User: The site I'm looking at poses a mixed chemical problem. It has a cluster of arginines and lysines that wants negative partners, a few acids that want the opposite, and exposed greasy and aromatic side chains that want to be covered. The target is Rv0484c, an uncharacterized oxidoreductase from Mycobacterium tuberculosis, and the binder is a nanobody.

Target sequence: MTTIGTRKRVAVVTGASSGIGEATARTLAAQGFHVVAVARRADRITALANQIGGTAIVADVTDDAAVEALARALSRVDVLVNNAGGAKGLQFVADADLEHWRWMWDTNVLGTLRVTRALLPKLIDSGDGLIVTVTSIAAIEVYDGGAGYTAAKHAQGALHRTLRGELLGKPVRLTEIAPGAVETEFSLVRFDGDQQRADAVYAGMTPLVAADVAEVIGFVATRPSHVNLDQIVIRPRDQASASRRATHPVR

Starting nanobody: QVQLVESGGGSVQAGGSLRLSCVASGDISRFVVVGWFRQAPGKEREGVAALNRLDGLTYYADSVKGRFTVSLDNAKNTVYLQMNSLKPEDTALYYCAADEVWDSDYPFDDDDTYWGQGTQVTVSA

Structure prediction before any mutation:
Amino acid sequence: MTTIGTRKRVAVVTGASSGIGEATARTLAAQGFHVVAVARRADRITALANQIGGTAIVADVTDDAAVEALARALSRVDVLVNNAGGAKGLQFVADADLEHWRWMWDTNVLGTLRVTRALLPKLIDSGDGLIVTVTSIAAIEVYDGGAGYTAAKHAQGALHRTLRGELLGKPVRLTEIAPGAVETEFSLVRFDGDQQRADAVYAGMTPLVAADVAEVIGFVATRPSHVNLDQIVIRPRDQASASRRATHPVR
Amino acid sequence: QVQLVESGGGSVQAGGSLRLSCVASGDISRFVVVGWFRQAPGKEREGVAALNRLDGLTYYADSVKGRFTVSLDNAKNTVYLQMNSLKPEDTALYYCAADEVWDSDYPFDDDDTYWGQGTQVTVSA
Repeated sequence: MTTIGTRKRVAVVTGASSGIGEATARTLAAQGFHVVAVARRADRITALANQIGGTAIVADVTDDAAVEALARALSRVDVLVNNAGGAKGLQFVADADLEHWRWMWDTNVLGTLRVTRALLPKLIDSGDGLIVTVTSIAAIEVYDGGAGYTAAKHAQGALHRTLRGELLGKPVRLTEIAPGAVETEFSLVRFDGDQQRADAVYAGMTPLVAADVAEVIGFVATRPSHVNLDQIVIRPRDQASASRRATHPVR
Repeated sequence: QVQLVESGGGSVQAGGSLRLSCVASGDISRFVVVGWFRQAPGKEREGVAALNRLDGLTYYADSVKGRFTVSLDNAKNTVYLQMNSLKPEDTALYYCAADEVWDSDYPFDDDDTYWGQGTQVTVSA
């Protein structure tokens, strides 16, 4: 195992195998960062790392030992993008499944905590660190069926804001990115040698694409060291909240 | 324990319509992603349509876009596929699929997917 010790600034991106994480990895690499792509799917992040000249490290953010090994593999960290996360179930509160709630808490909240605390010493030692936490508008809003997910995302936001205060006087900036609806990759077919393909269809609204969010993260990562962008909420123009959107005729 | 049961398949002439139904045994609110796959004889199974209930986005294969619509009736625990303007190429065994999880690493993971047994659709020229 080779310790990563490049002259380039190093950006760690969790949840890098698809979606916002993959797009962010590509964006930061294009801006001159050496990107460490972190995810559970070895084949996806290895392919990504080869394409962008980065490093792939397999780790599940819910696994203490894997996160500890990730930290030991890195000699410097300048940027951390906490993007790994997910939702499980959509039951109303009265019908809540506690295993679903535990899963969302462990993945979104504790997963962010594990990676952040493991890499924080290196972020501080970099002299110009940045932590980007990708939450969701679910971190600032609630909706029917979303109690478990919104609770976890609100908690992720609270963790981020608490750390912002604790790091005063240290050379580390912190930015929360809270996206609305983002088109995600959907795997439609298992073919030998063929690429799987999914297109999000307008439900009368044009969603964000992963690149829209990644471009904002790239802008954040290239600000001067004294400029802290605290929270950026980004939504499709036609989405005013989690539950309110305008629709247009589908062609 | 959770079972998905499809119905509504059958034979139809090209240009016709069918509506497939998929009834879940249990609370459909456990599933974040629901959808439909199909498999023609001698071919790999392919995705047709999906609904991500977290954000309300729907997804369609290019070959069915504009002709098929996926929807959900929570009160009946039922996922539908409305198929219009059917073509002989749409002939296949259609499977309902559901997943409890959406996360950043699994845009629809086949290891955690619940599958129905399928319903046959045959479209004659």

How should I read what follows?

Model: As prediction only. The structures are computed, and so are the outcomes: each shift in binding is a structure prediction model's score for that variant's interface, not a measurement. Whether any of these designs really binds is unknown. Residues are counted straight along each chain, not by an antibody scheme.

In the starting model, CDR3 reaches the basic cluster: D103 and D105 form salt bridges with the target's R40, and D110 with its R190. CDR1 lies along the target's L90, with R30 paired to its D97. CDR2 covers greasier ground near the target's Y149, F186 and P207.

User: Trial 1 is V101→S + D103→N + D105→F, all in CDR3. V101 lies against the target's K88 and W103. D103 pairs with R40, and D105 pairs with R40 too, while also hydrogen-bonding S17 and resting on G15 and A39. Might this variant be expected to bind the target more poorly?

Model: Yes, poorer binding is predicted, so the start remains the running best. S101 keeps K88 but loses W103, N103 only comes near R40, and F105 lies against R40 without pairing. A likely reason is that two negative charges facing an arginine are gone, though the three changes can't be separated.

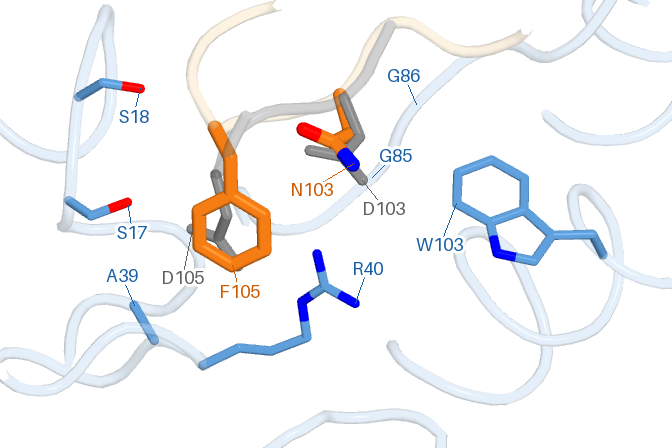
Close-up of D105→F and D103→N, with old side chains in gray, new ones in orange, and the target's S17, R40, G85 and W103 among the residues in blue. In every panel, a dashed line is a polar contact in that particular model; a bond that most other predictions lack is treated as absent in the text.

User: Trial 2 goes back to the start and makes D55→L + D105→N + F108→K. D55, in CDR2, sits near the target's A181, V182 and R245 without firm contact. D105 has the R40 salt bridge, and F108 in CDR3 covers F186. How would binding to the target shift if the binder took on these changes?

Model: It would probably weaken, and the start stays. The whole binder settles differently in the model. L55 touches A181, N105 turns to N83 and hydrogen-bonds its backbone, and K108 ends up close to the target's R190. Two positive side chains side by side are a plausible cost, as is the lost charge at 105.

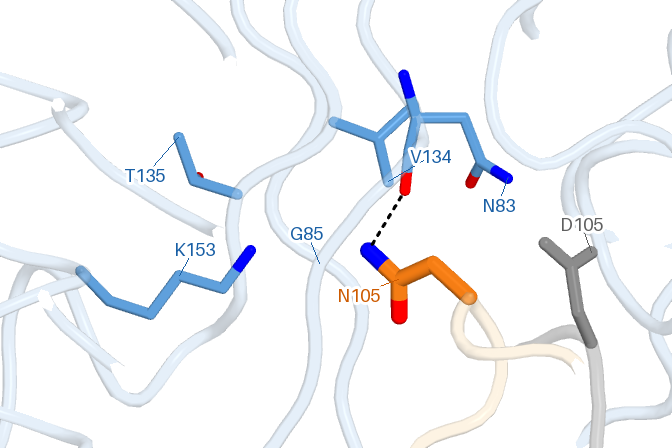
Close-up of D105→N, the old binder laid onto the new pose, with the target's N83, G85, V134, T135 and K153.

User: Trial 3, again from the start, is S29→K + D103→N + D105→S. S29 in CDR1 holds L90 through a backbone-to-backbone hydrogen bond and rests on Q91; the two aspartates are the R40 partners. Do these changes hurt the binder's binding?

Model: No, predicted binding is essentially unchanged, and the start is kept. K29 keeps the backbone bond and extends to F92, while N103 and S105 make no firm contact and both R40 salt bridges vanish. So losing those salt bridges doesn't always lower the prediction. K29 may be compensating, but the trial can't show that.

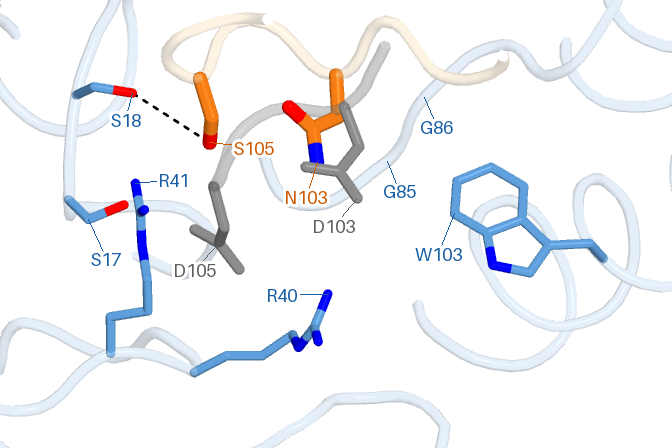
Close-up of D105→S and D103→N, with the target's S17, S18, R40, R41 and W103 among the residues drawn.

User: Trial 4 makes S29→A + V101→S + D105→E on the start. S29 has its backbone bond to L90, V101 touches K88 and W103, and D105 pairs with R40. Pick the right word for this variant's binding: stronger or weaker?

Model: Neither; the prediction is about equal, and the start stays the running best. A29 keeps the backbone bond and the contact with Q91, and S101 keeps only K88. E105 still pairs with R40 and also hydrogen-bonds that residue's backbone. Glutamate carries the same charge as aspartate, which probably explains why it is tolerated.

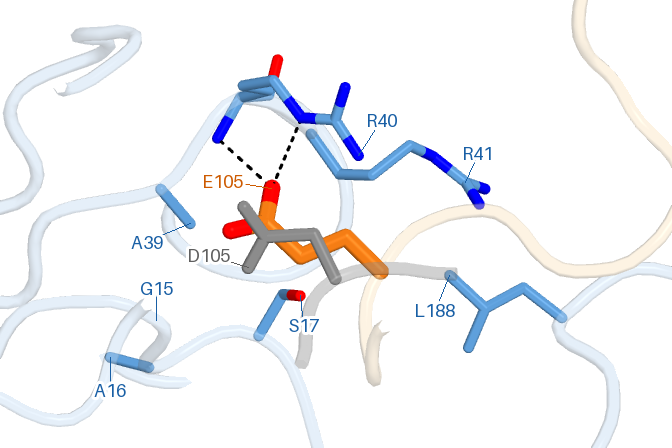
Close-up of D105→E, with the target's G15, S17, A39, R40 and R41 among the residues drawn.

User: Trial 5 is D55→A + D105→T + F108→I on the start. D55 is loosely near A181, V182 and R245, D105 pairs with R40, and F108 covers F186. Might this variant be expected to bind more poorly?

Model: Yes, poorer binding is predicted, and the start is kept. T105 still hydrogen-bonds R40, A55 makes a backbone hydrogen bond to R245, and I108 still covers F186. The contacts look respectable, so the explanation is tentative: threonine brings no charge to R40.

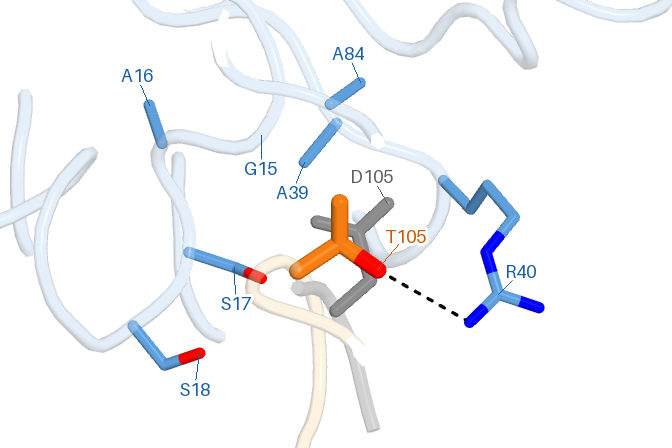
Close-up of D105→T, with the target's G15, S17, S18, R40 and A84 among the residues drawn.

User: Trial 6 puts S29→R + V33→I + D55→N on the start. S29 has the backbone bond to L90 and rests on Q91. V33, also in CDR1, has no steady contact, and D55 is only near A181, V182 and R245. How would binding shift?

Model: It would probably strengthen, so all three changes are carried forward in a new running best. R29 keeps the backbone bond and now lies against F92. I33 still touches nothing steadily, and N55 has much the same neighbors as D55 had. The longer reach of arginine is a reasonable guess at the cause, but no single change can be credited.

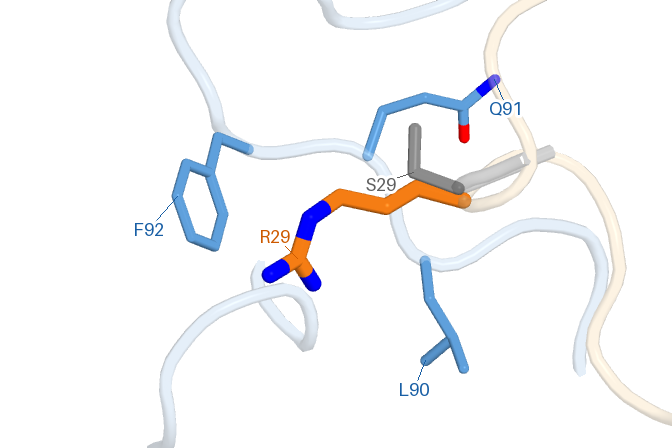
Close-up of S29→R, with the target's L90, Q91 and F92.

User: Trial 7 adds L54→F + E100→N + D105→L to that. L54 in CDR2 rests on the target's A87 and Y149. E100 in CDR3 touches K88 and H100 and has a backbone bond to G89. D105 pairs with R40 and hydrogen-bonds S17. Do these changes hurt binding?

Model: Yes, the predicted loss is large, and the running best is unchanged. The model doesn't settle on a reliable placement for this variant, so there are no new contacts to interpret. Replacing two acids with uncharged residues beside basic neighbors is a likely contributor; the share due to F54 is unknown.

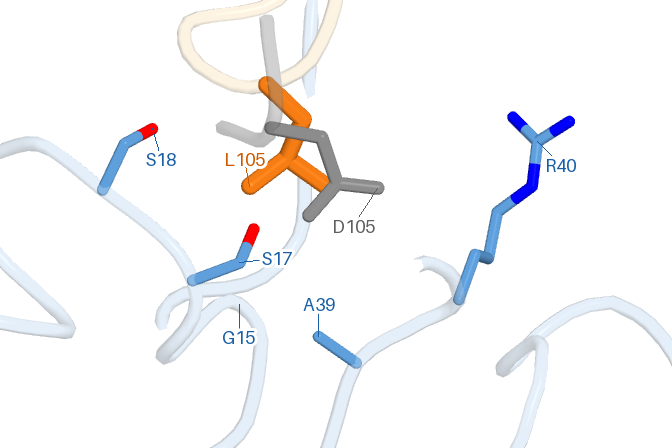
Close-up of D105→L, with the target's G15, S17, S18, A39 and R40.

User: Trial 8 is a single change on the running best, T58→P, at the end of CDR2. T58 hydrogen-bonds the target's V201 backbone with both its own backbone and its side chain. Stronger or weaker?

Model: Neither; predicted binding is about equal, and T58 stays for now. P58 gives up both hydrogen bonds but rests against V201 and Y202. That nonpolar contact may roughly make up for the lost polar ones.

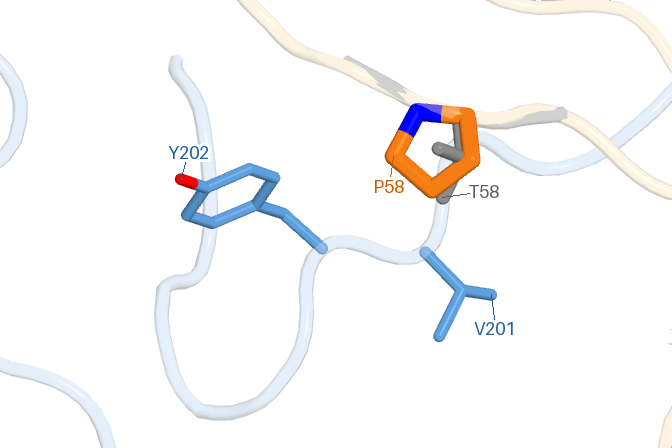
Close-up of T58→P, with the target's V201 and Y202.

User: Trial 9 is also a single change, F31→L in CDR1. F31 only comes near L90. Might this variant be expected to bind more poorly?

Model: Yes, poorer binding is predicted, so F31 stays. L31 is no closer to L90 than F31 was. R29 even gains a side-chain hydrogen bond to L90's backbone, while Y106 in CDR3 loses its bond to R44. The contacts don't clearly explain the drop.

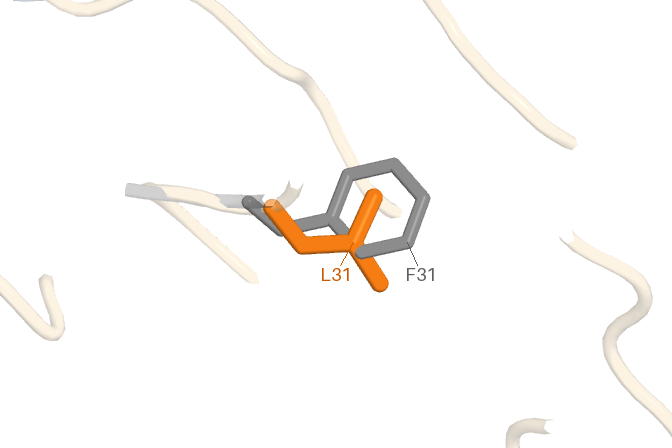
Close-up of F31→L, where no target residue is close enough to be drawn.

User: Trial 10 makes L57→W + D105→H + Y106→Q on the running best. L57 in CDR2 touches E183, Y202 and P207, D105 pairs with R40, and Y106 lies along R41, R44 and S187 with a hydrogen bond to R44. How would binding shift?

Model: It would likely weaken, and the running best stands. W57 spreads over A181, V182, E183, M205 and P207. H105 hydrogen-bonds R40, and Q106 keeps the R44 bond but loses R41. More surface at 57 doesn't rescue the variant; losing aspartate's negative charge at R40 may be part of the reason.

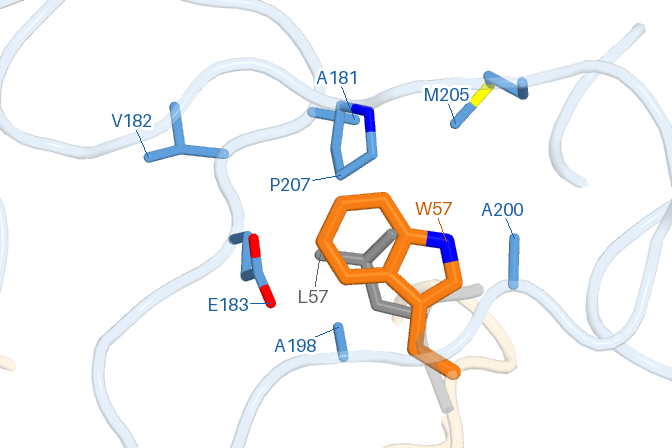
Close-up of L57→W, with the target's A181, V182, E183, M205 and P207 among the residues drawn.

User: Trial 11 is one change on the running best, N52→D in CDR2. N52 has no steady contact with the target. Does N52→D hurt binding?

Model: No, it is predicted to help, and D52 joins the running best. D52 comes near T184 without firm contact. Elsewhere V32 now touches L90 and W102 touches G86, while E100 lets go of H100. As the only change, N52→D gets the credit, but these contacts don't say how it works.

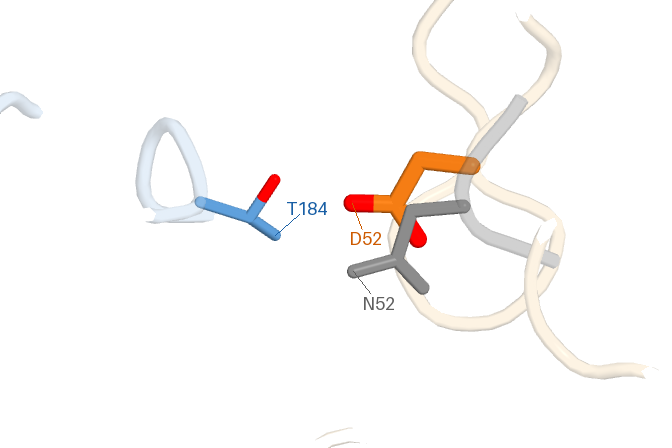
Close-up of N52→D, with the target's T184.

User: Trial 12 adds T58→P + V101→T + F108→W. T58 is now only loosely near V201, Y202 and A203. V101 rests on K88 and W103, and F108 on E185 and F186. Stronger or weaker?

Model: Stronger, by prediction, and all three changes carry forward. P58 lies against Y202 and A203 and has a backbone-to-backbone bond with D199. T101 hydrogen-bonds K88 while keeping W103, and W108 still covers F186. Threonine's polar group beside a lysine is a plausible gain, but the trio can't be divided.

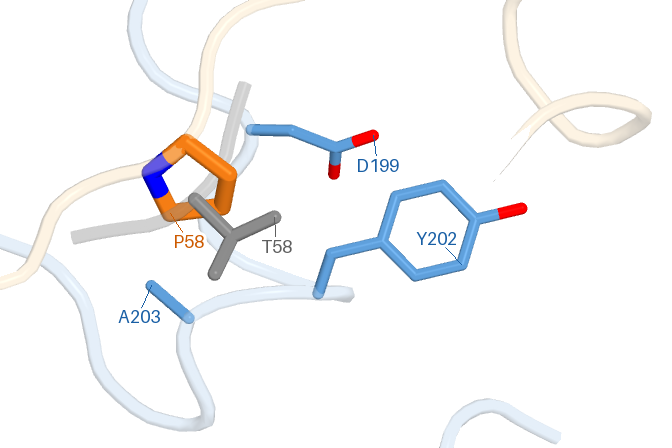
Close-up of T58→P, with the target's D199, Y202 and A203.

User: Trial 13 makes E100→S + S104→R + W108→Q on the running best. E100 hydrogen-bonds H100 and has its backbone tie to G89. S104, also in CDR3, hydrogen-bonds G85 and S18, and W108 covers F186. Might this variant bind more poorly?

Model: Yes, poorer binding is predicted, and the running best holds. S100 keeps only the backbone tie. R104 reaches N83, V134 and T135 but comes close to the target's K153, and Q108 has no firm hold on F186. Like charges at 104 and a lost aromatic at 108 are both likely costs.

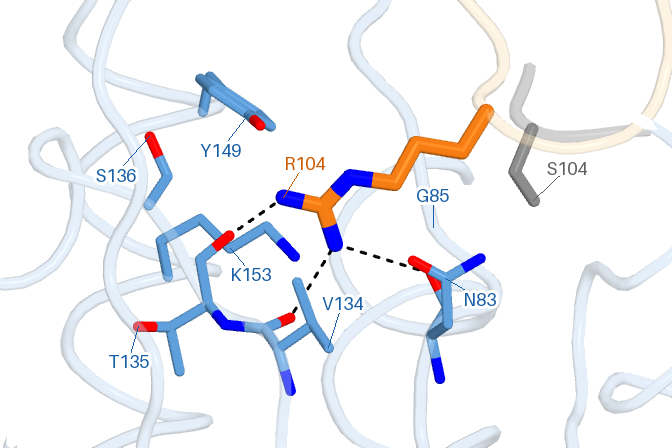
Close-up of S104→R, with the target's N83, G85, V134, T135 and K153 among the residues drawn.

User: Trial 14 is L57→N + D103→W + P107→I on the running best. L57 rests on A198 and P207, D103 pairs with R40 and touches the target's W103, and P107 in CDR3 touches E185. How would binding shift?

Model: It would probably weaken, leaving the running best as it is. N57 keeps P207 but drops A198. The binder's new W103 lies against R40 and the target's own W103 without a salt bridge, and I107 moves to R41 and R44. Less greasy cover at 57 and a lost charge at 103 fit the result.

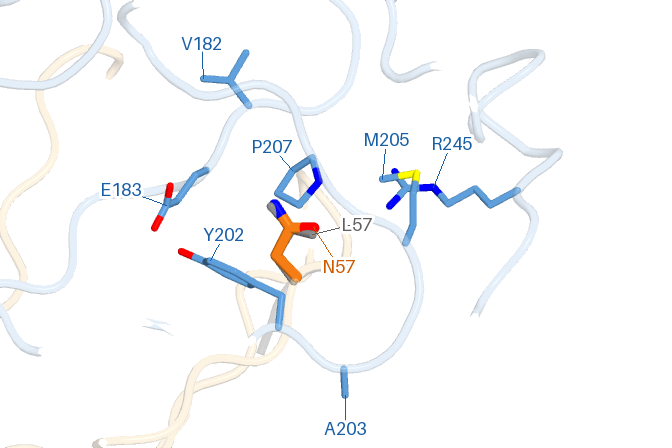
Close-up of L57→N, with the target's V182, E183, Y202, P207 and R245 among the residues drawn.

User: Trial 15 makes R29→F + N55→T + P107→L on the running best. R29 has the backbone bond to L90 and lies on F92. N55 touches A181 and has a backbone bond to R245, and P107 touches E185. Do these changes hurt binding?

Model: Yes, the prediction is weaker, and the running best stays. F29 keeps its backbone bond but rests on Q91 instead of F92. T55 makes the same contacts as N55, and L107 shifts to F186. Losing arginine's reach to F92 may matter, though the trial doesn't isolate it.

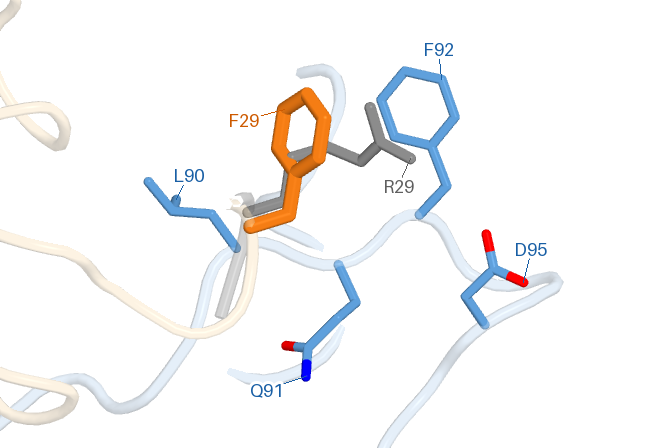
Close-up of R29→F, with the target's L90, Q91, F92 and D95.

User: Trial 16 is F31→L + D105→N + P107→L on the running best. F31 is loosely near L90, D105 pairs with R40 and also hydrogen-bonds its backbone, and P107 touches E185. Stronger or weaker?

Model: Weaker, and by a large predicted margin, so nothing is carried forward. The binder shifts in the model. N105 loses R40 and falls back on G15 and S17, while L107 touches E185 and F186. The lost charge at R40 is a likely factor, and F31→L already looks unfavorable by itself.

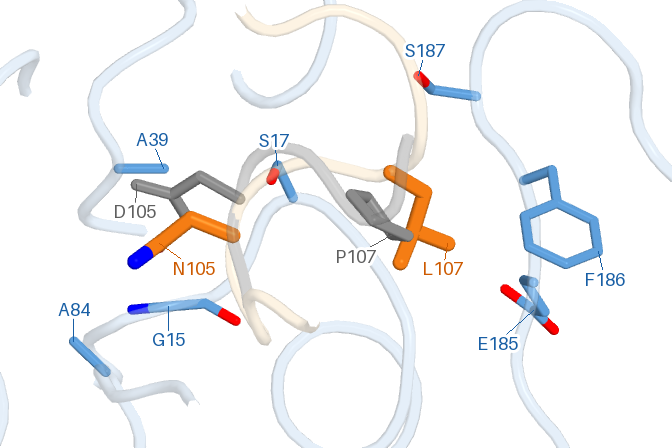
Close-up of D105→N and P107→L, with the target's G15, S17, E185, F186 and S187 among the residues drawn.

User: So which design ends up best overall?

Model: The one completed in trial 12. It carries S29→R, V33→I, N52→D, D55→N, T58→P, V101→T and F108→W, and its predicted binding is far better than the start's.

Final nanobody: QVQLVESGGGSVQAGGSLRLSCVASGDIRRFVIVGWFRQAPGKEREGVAALDRLNGLPYYADSVKGRFTVSLDNAKNTVYLQMNSLKPEDTALYYCAADETWDSDYPWDDDDTYWGQGTQVTVSA

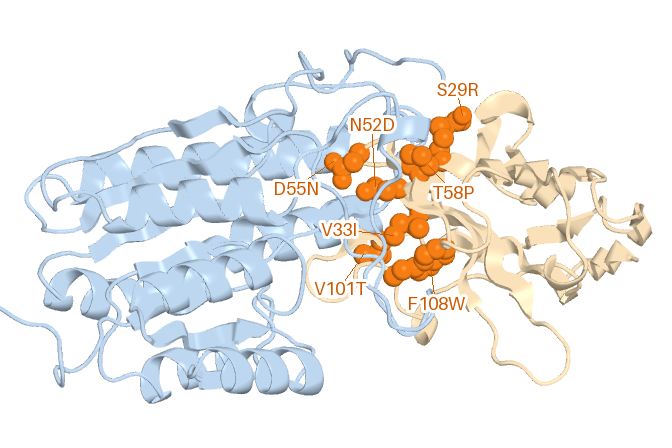
The whole complex, target in pale blue and binder in pale orange, with the side chains that differ from the start as orange spheres.

User: What does this target want from a binder?

Model: The predictions favor an acid at 105, facing the target's R40. Glutamate holds level there, while F, N, T, L and H all appear in weaker variants; serine, in a variant that holds level, is the exception. An acid at 103 also looks sensible, though less firmly, since asparagine appears in one weaker variant and one equal one.

Position 108 favors an aromatic over F186: phenylalanine and tryptophan serve, while K, I and Q all sit in losing combinations. At 57, leucine's modest greasy contact near P207 outlasts both tryptophan and asparagine, again in mixed trials.

In CDR1, the backbone bond to L90 survives every change at 29, so the side chain is what varies: arginine is favored, lysine and alanine look tolerable, and phenylalanine doesn't. Keep F31, whose loss is predicted to hurt even alone. In CDR2, aspartate at 52 has the clearest support, as a single change. Proline at 58 is neutral alone and acceptable in the final combination.

What to avoid is extra positive charge near R190 or K153, uncharged replacements at 105, and swaps of P107 for I or L, which appear only in weaker variants. Where changes came together, treat these as leads to test one at a time.